Target, a GreA/GreB family elongation factor from Ramlibacter: MQSFVPRPPGRIVTQTDYVHLTRLLREGGPELPGASEVELALREGVLLASSSVAPGVVTMGAQVFLVGDADEPPTQVTLVYPQDADSASGRISVLSPLGAGLFGLSVGETASWRAFGRVHSARIVSVLAKHANARGVAP

Starting binder, a nanobody (VHH): QVQLQESGGGLVQPGGSLRLSCAASGDVSDIVSMGWYRQSPGKQRELVATINIRGNTYHVYSVKGRFTISRENAKNAWYLQMNSLKPEDTGVYYCHAFDWDDDESWGQGTQVTVSS

Structure prediction before any mutation:
């Protein structure tokens, strides 16, 4: 709707995230609302070497700044595995609706998720990737 | 555990074609995804194309329609057909694979030079 250029295909998935999330979904992932969306991202996403991922991609461990509707405050979340989730600190499970909606998207894209009987959306305005800090610049 | 050997690079004029090959040996049964990356002078290594074990391919926008990644399962090899080459395609091309244990392998690189 907002661009003359077609939207990029698929989600961007690092090798590390691919391996670990595939294992999670096969061997103990709960049947949560986000599981099928993450599974689709793994199946159809752009798989690339973790050292080659752009800093603005939402990877596991990333801190993500979101801007939603005008009536909602901007938020910061950290994308984590389900066992590390803690809503009080903003650590959201990748298998939650919001987490699955964010995974593999990039700065400038809009995440959508269903919660509490309605569809929410938010634009990704910045990403601080955990692994990008270890390998290079990611602010 | 996986060893990768590239071949097929060289010097070519603009508009020409090259075919890069990557042969894998070692524990090849665990390979999840295969790809080609390039490093142009003064730049970071960047993705060119990938193909996964299901055959799904991706090509970056700058090469789409000109380059085609493919694989030959029987030979544990994958290829990059490069057509309509431009000076901007000049660089060292690396093949890459990763496996189910999150282990990755890189080839040593093959030079592609597109010179008018």
């Amino acid at each position: 709707m907002q661009s003359f250029v077609p939207r990029p295909p698929g989600r961007i998935v690092t090798q590390t995230d691919y391996v670990h999330l595939t294992r999670l979904l096969r061997e103990g992932g709960p049947e949560l609302p986000g599981a099928s969306e993450v599974e689709l991202a793994l199946r159809e996403g752009v798989l690339l070497a973790s050292s080659s991922v752009a800093p603005g991609v939402v990877t596991m461990g990333a801190q993500v700044f979101l801007v939603g509707d005008a009536d909602e405050p901007p938020t910061q979340v950290t994308l984590v595995y389900p066992q590390d989730a803690d809503s009080a600190s903003g650590r959201i499970s990748v298998l939650s609706p919001l987490g699955a909606g964010l995974f593999g998207l990039s700065v400038g894209e809009t995440a959508s998720w269903r919660a509490f009987g309605r569809v929410h959306s938010a634009r990704i305005v910045s990403v601080l990737a955990k692994h990008a800090n270890a390998r290079g610049v990611a602010p | 555990q996986v060893q990768l050997q590239e071949s097929g690079g060289g010097l070519v004029q603009p508009g020409g074609s090259l075919r890069l090959s990557c042969a894998a040996s070692g524990d090849v049964s665990d390979i999840v995804s295969m790809g080609w990356y390039r490093q142009s002078p003064g730049k970071q290594r960047e993705l060119v194309a990938t193909i996964n074990i299901r055959g799904n391919t991706y090509h970056v926008y700058s090469v789409k329609g000109r380059f085609t990644i493919s694989r030959e399962n029987a030979k544990n090899a994958w290829y990059l057909q490069m057509n309509s080459l431009k000076p901007e395609d000049t660089g060292v091309y690396y093949c890459h694979a990763f496996d189910w244990d999150d282990d990755e392998s890189w080839g040593q690189g093959t030079q592609v030079t597109v010179s008018s």

The site on the target combines a helical face, running from Q15 to R26, with a stretch where a helix ends at R43 and E44 and leads through G45 into the strand V46 to L48. At the start, the nanobody's CDR3 meets the helical face through F98, W100 and D102. CDR1 touches target Y18 and L47, CDR2 lies by target R43 and V46, and the framework reaches target L48, A49 and S52. Numbering is sequential along each chain and follows no antibody scheme.

Structures and effects are computed, not measured: each outcome reflects how a prediction rates the interface. Every step edits the parent sequence, meaning the best design up to that point.

## Step 1: CDR3 position 102

With D102->E, predicted affinity is higher. The aspartate hydrogen bonds to target Q15 and T16, whereas the glutamate lies against target V19 and H20 and hydrogen bonds to H20. The charge is unchanged, so the likely benefit is reach: one more methylene carries the carboxylate to the next turn of the helix. Binder framework residue Y37 loses its contacts with target A49 and S52, apparently an affordable loss. The edit is kept.

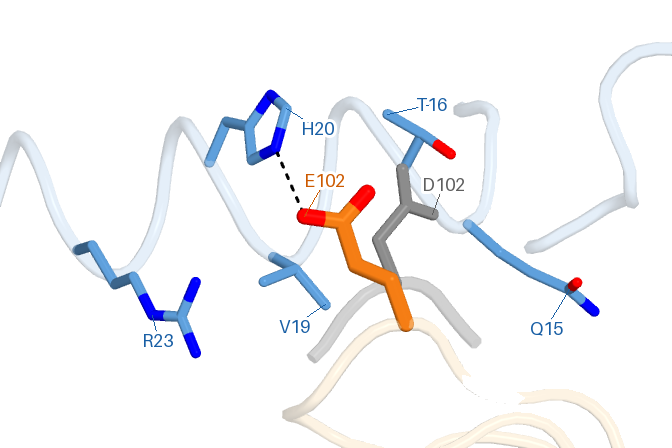
D102->E, with the old side chain in gray, the new one in orange, and target Q15, T16, V19, H20 and R23 in blue. Here and below, any dashes link polar atoms that lie close in one sampled model; only those that persist from model to model count as bonds in the text.

## Step 2: positions 33 and 56

S33->N + N56->R is predicted to strengthen binding. In the parent sequence, S33 of CDR1 hydrogen bonds to target Q15. Asparagine keeps that bond and also touches target L47 and bonds to its backbone, linking helix and strand. In CDR2, N56 bonds to the backbone of target R43 and E44, while arginine retains the E44 bond and rests against that residue. Binder T50 loses its bond to the target L47 backbone.

Both the bridging amide and a positive charge near an acidic residue could help, and their shares cannot be separated. Both edits carry forward.

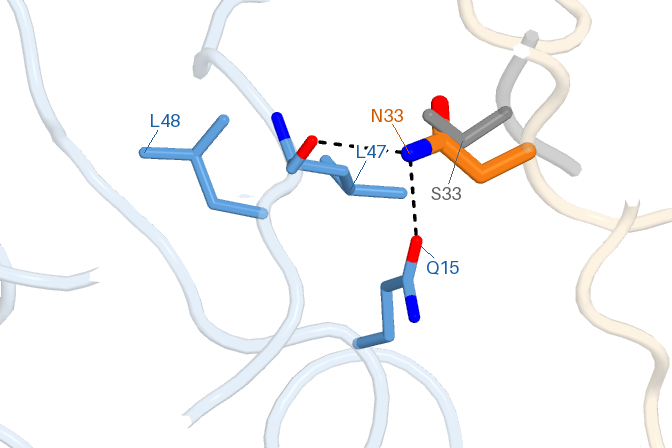
S33->N beside target Q15, L47 and L48.

## Step 3: positions 32 and 100

V32->M + W100->I comes out far behind in the prediction. Binder V32 sits against target Y18, and W100 covers target Y18, V19 and T22 while its backbone bonds to target R23. The variant cannot be placed reliably, leaving no new contacts to read. A short, branched isoleucine may cover the helix poorly, or methionine may crowd position 32. Neither edit is kept.

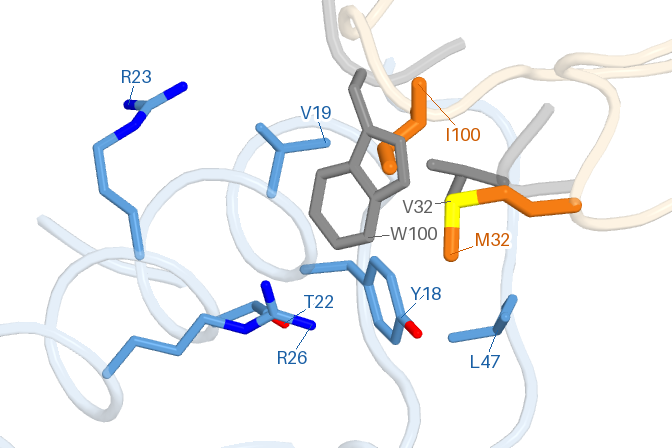
V32->M + W100->I with target Y18, V19, T22, R23, R26 and L47.

## Step 4: position 102 again

The E102->Y variant is expected to be a much weaker binder. The glutamate hydrogen bonds to target T16 and H20 in the parent sequence, and with tyrosine the binding arrangement becomes uncertain. Because the edit stands alone, the loss belongs to this position. A bulky, neutral ring probably cannot replace a flexible carboxylate between those two polar partners. E102 stays.

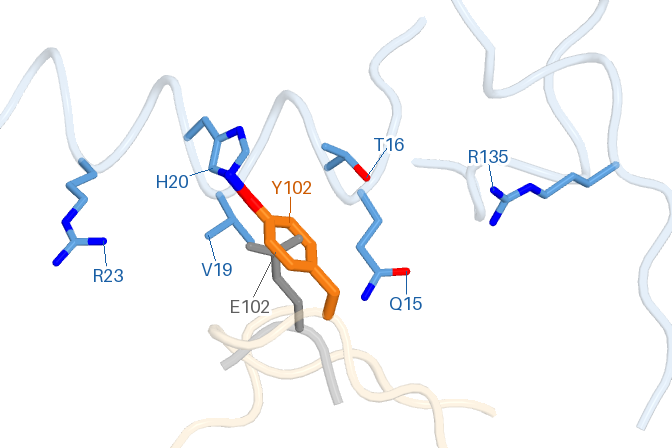
E102->Y among target Q15, T16, V19, H20, R23 and R135.

## Step 5: positions 53 and 58

Predicted affinity is much lower for I53->A + Y58->Q, both in CDR2. I53 only grazes target Y18, and alanine has no consistent partner. Y58 lies on target V46 and L48; glutamine keeps V46 but trades L48 for backbone bonds to target E44 and G45.

The nanobody also shifts. Its framework gains contacts, while N33 lets go of target Q15 and R54 leaves target R43. The new hydrogen bonds seem a poor exchange for these contacts and the ring's hydrophobic cover, though either edit could drive the shift. The pair is dropped.

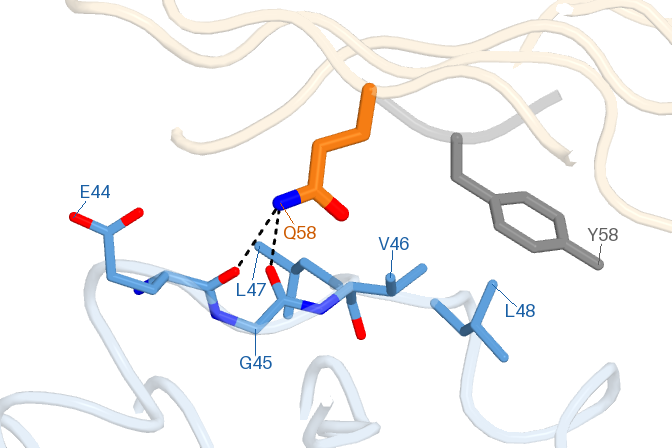
Y58->Q along target E44, G45, V46, L47 and L48.

## Step 6: position 53

I53->R is predicted to weaken binding. Isoleucine hardly meets the target and arginine finds no lasting contact, yet the nanobody moves. Binder Y37 regains target A49 and S52, as N33 loses target Q15 and Y58 loses target L48. The effect looks indirect, perhaps through the shape or charge of CDR2, and once more added framework contact does not compensate. The parent sequence keeps I53.

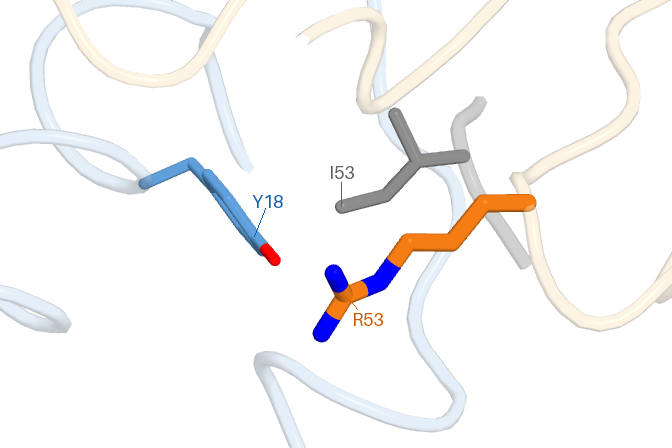
I53->R shown with target Y18.

## Step 7: positions 52 and 98

N52->S + F98->Q falls far behind the parent sequence in the prediction. Before the edits, N52 bonds to the backbone of target G45 and touches target L47, and F98 presses against target Q15. No dependable complex emerges afterwards. Removing the CDR2 hydrogen bond or the CDR3 ring could each account for this, and the step alone cannot tell them apart. The variant is set aside.

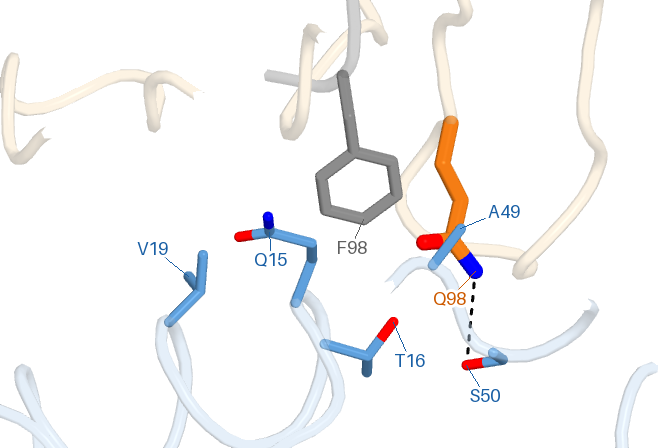
F98->Q near target Q15, T16, V19, A49 and S50.

## Step 8: positions 33 and 100

N33->H + W100->F is expected to give a far weaker binder. The edits replace the amide that bridges target Q15 and L47 and the indole that covers target Y18, V19 and T22. The variant's position on the target is unresolved. Histidine may not reproduce the amide's bonding geometry, and phenylalanine may fit the helix less well, but neither is tested alone. The parent sequence is unchanged.

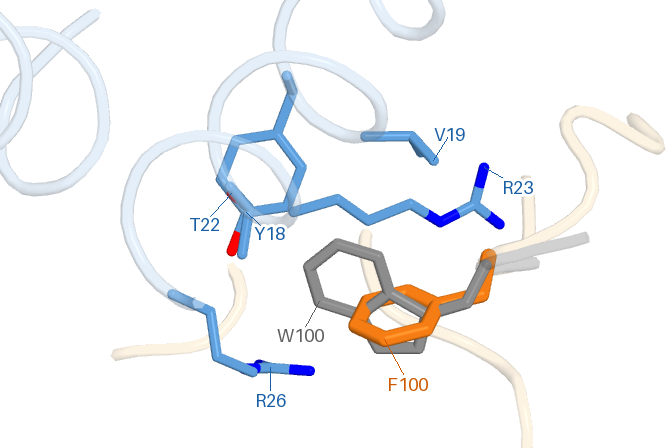
W100->F with target Y18, V19, T22, R23 and R26.

## Step 9: positions 58 and 102

For Y58->N + E102->Y, predicted affinity is much lower. Y58 normally covers target V46 and L48, and E102 bonds to target T16 and H20; the variant gives no trustworthy structure for comparison. E102->Y caused a large drop by itself in step 4, so this result says little about asparagine at 58. Both edits are discarded.

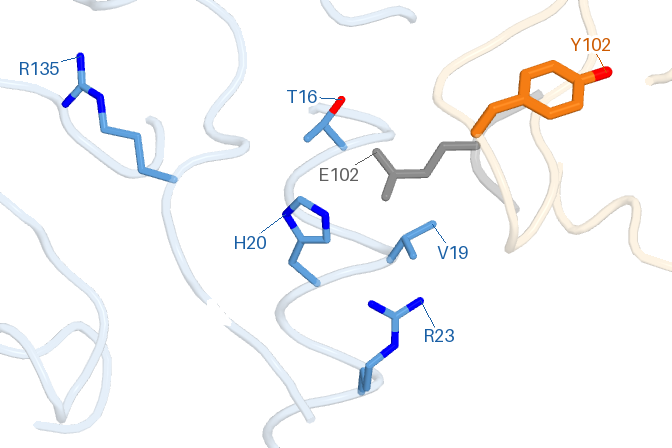
E102->Y near target T16, V19, H20, R23 and R135.

## Step 10: positions 54 and 58

R54->L + Y58->N is predicted to weaken binding greatly. Binder R54 leans on target R43, whereas leucine makes no stable contact. Asparagine at 58 still touches target V46 but no longer reaches target L48. CDR2 thus gives up packing in two places, which plausibly explains the loss. As in step 5, a polar amide covers less of the hydrophobic strand than the ring does. Neither edit carries forward.

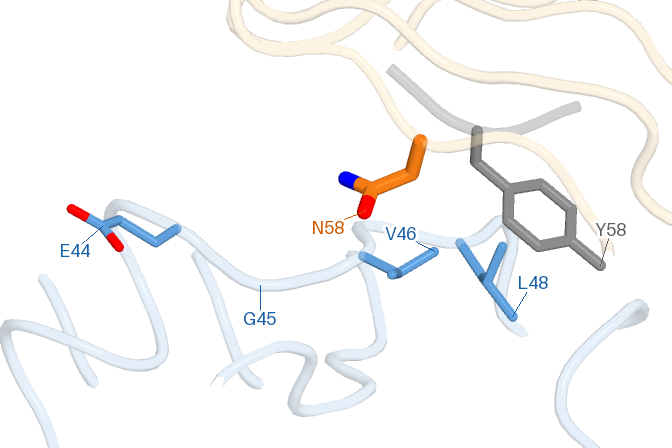
Y58->N beside target E44, G45, V46 and L48.

## Step 11: positions 32 and 100 again

V32->I + W100->M comes out ahead in the prediction. Isoleucine keeps the contact with target Y18, and its extra carbon comes with a new contact to target L47. Methionine reproduces the tryptophan's contacts with target Y18, V19 and T22, along with the backbone bond to target R23.

Position 100 therefore does not require a ring. A flexible, unbranched chain may follow the helix better than isoleucine or phenylalanine, although each was tried with a second edit, and the gain here could come from either position. Both edits enter the parent sequence.

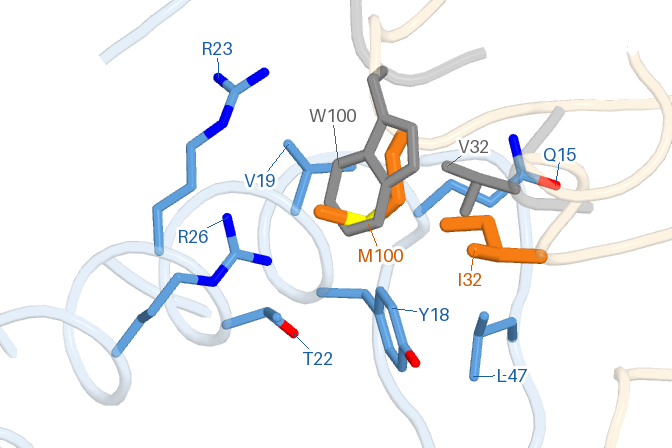
V32->I + W100->M amid target Q15, Y18, V19, T22, R23 and L47.

## Step 12: positions 56 and 99

R56->T + D99->L leaves predicted affinity about the same. In the current parent sequence, R56 forms a salt bridge with target E44. Threonine loses it but keeps the bond to the E44 backbone and fits against target E44, G45 and V46, so local packing may stand in for the charge pair. Position 99 only brushes target V19 in either form, and binder M100 loses touch with target Y18. With no net gain, the edits are not adopted.

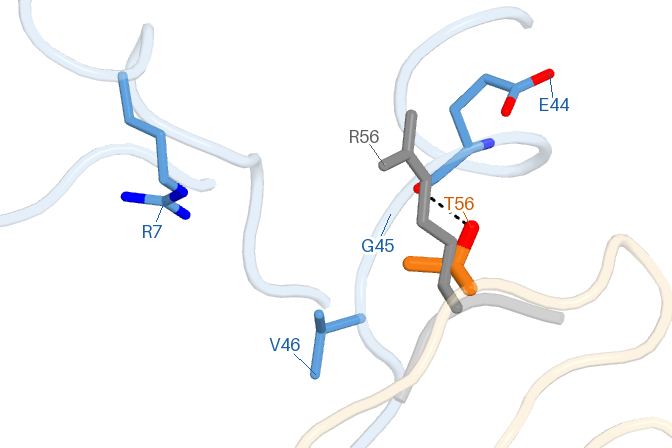
R56->T with target R7, E44, G45 and V46.

## Step 13: positions 50 and 98

The T50->V + F98->Q variant is expected to be a much weaker binder. In this parent sequence, T50 again bonds to the backbone of target L47, and F98 rests on target Q15. The variant has no well-defined placement. F98->Q has now appeared in two large losses with different partners, which suggests that the ring matters, although it is never replaced alone. The parent sequence stands.

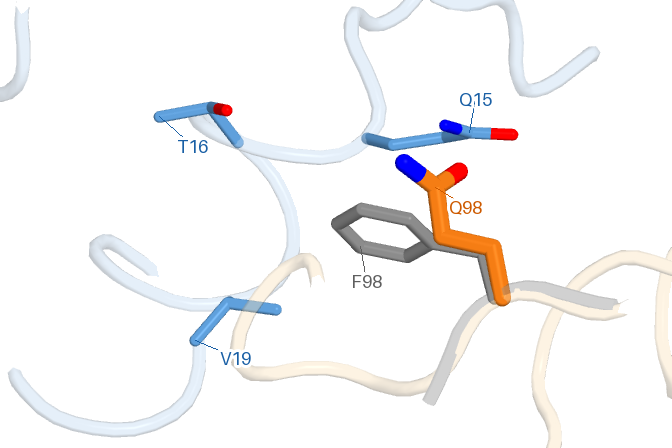
F98->Q, overlaid on the pose of the parent sequence, with target Q15, T16 and V19.

## Step 14: positions 50 and 53

T50->V + I53->L comes out roughly level in the prediction. Valine lacks the hydroxyl that bonds to the target L47 backbone and only skims the strand. Leucine at 53 loses the faint contact with target Y18. The T50 hydrogen bond thus appears dispensable, which strengthens the suspicion that F98->Q caused the loss in step 13. Neither edit is taken up.

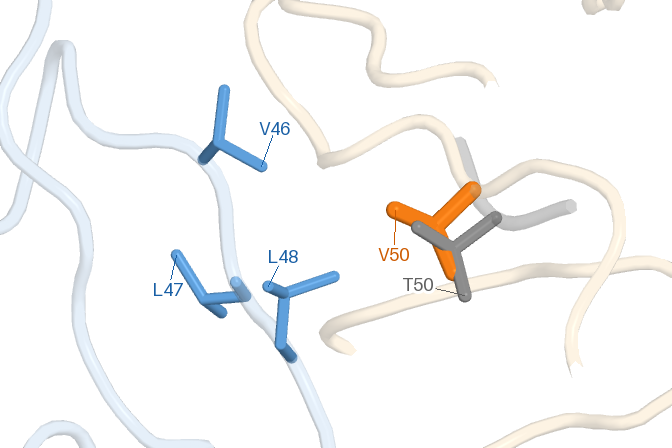
T50->V alongside target V46, L47 and L48.

## Step 15: positions 52 and 54

N52->S + R54->F is predicted to strengthen binding. Binder R54 holds its positive charge close to that of target R43. Phenylalanine keeps the R43 contact without the like charge and also reaches target Y18. Serine at 52 gives up the bond to the target G45 backbone, while binder R56 gains contact with G45.

Relief of repulsion and added aromatic packing are a plausible explanation, though the edits are not separated. Removing the charge may not be enough, since leucine at 54 made no stable contact in step 10. The tolerance of serine here also points to F98->Q as the problem in step 7. Both edits are kept.

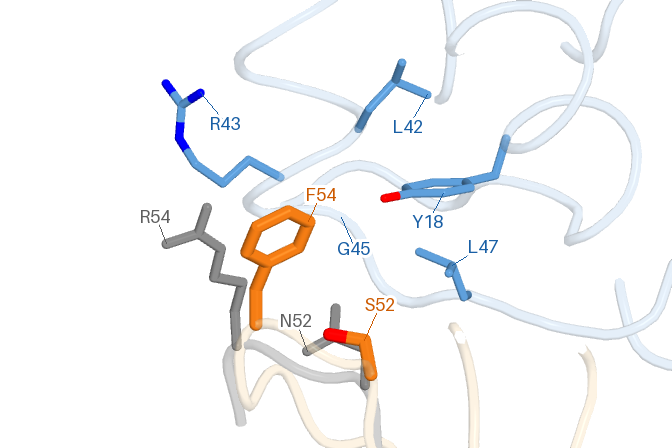
N52->S + R54->F near target Y18, L42, R43, G45 and L47.

## Step 16: positions 58 and 99

With Y58->F + D99->Y, predicted affinity is essentially unchanged. Phenylalanine covers target V46 and L48 as tyrosine does, suggesting that the ring matters more than the hydroxyl. Position 99 remains at the fringe of target V19. Binder M100 loses its contact with target Y18, and D101 its salt bridge with target R23, at no evident net cost. The parent sequence is retained.

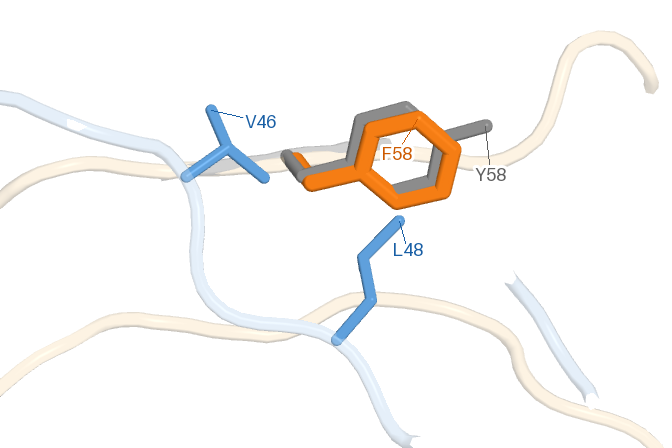
Y58->F next to target V46 and L48.

## The resulting design

The best design is that of step 15. It carries V32->I + S33->N + N52->S + R54->F + N56->R + W100->M + D102->E, has a confidently modelled interface, and is expected to be a far stronger binder than the starting nanobody.

Final sequence: QVQLQESGGGLVQPGGSLRLSCAASGDVSDIINMGWYRQSPGKQRELVATISIFGRTYHVYSVKGRFTISRENAKNAWYLQMNSLKPEDTGVYYCHAFDMDEDESWGQGTQVTVSS

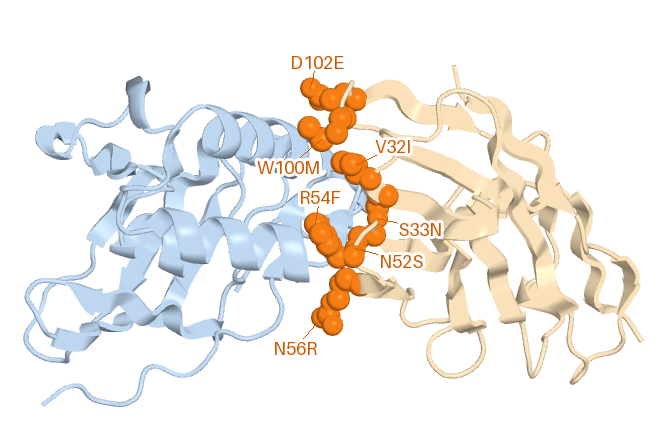
The whole final complex, with the target in pale blue, the binder in pale orange, and side chains that differ from the start as orange spheres.

## What this target wants

On the helical face, the predictions favor glutamate at binder position 102, reaching target T16 and H20; this is the only gain traced to a single edit. Beside it they favor a long hydrophobic side chain such as M100 across target Y18, V19 and T22, and the F98 ring on target Q15. Binder D101 adds a salt bridge to target R23.

Between helix and strand, the favored combination is a branched aliphatic residue at 32 on target Y18, asparagine at 33 joining target Q15 to the L47 backbone, and a neutral aromatic at 54 against target Y18 and R43. Toward the strand, arginine or threonine at 56 can bond to the target E44 backbone, and tyrosine or phenylalanine at 58 covers target V46 and L48. Binder positions 50, 52 and 99 appear more permissive.

The predictions argue directly against tyrosine at 102 and arginine at 53. On the less certain evidence of paired edits, they also disfavor polar amides in place of the rings at 58 and 98, and the combinations of M32 with I100 and H33 with F100.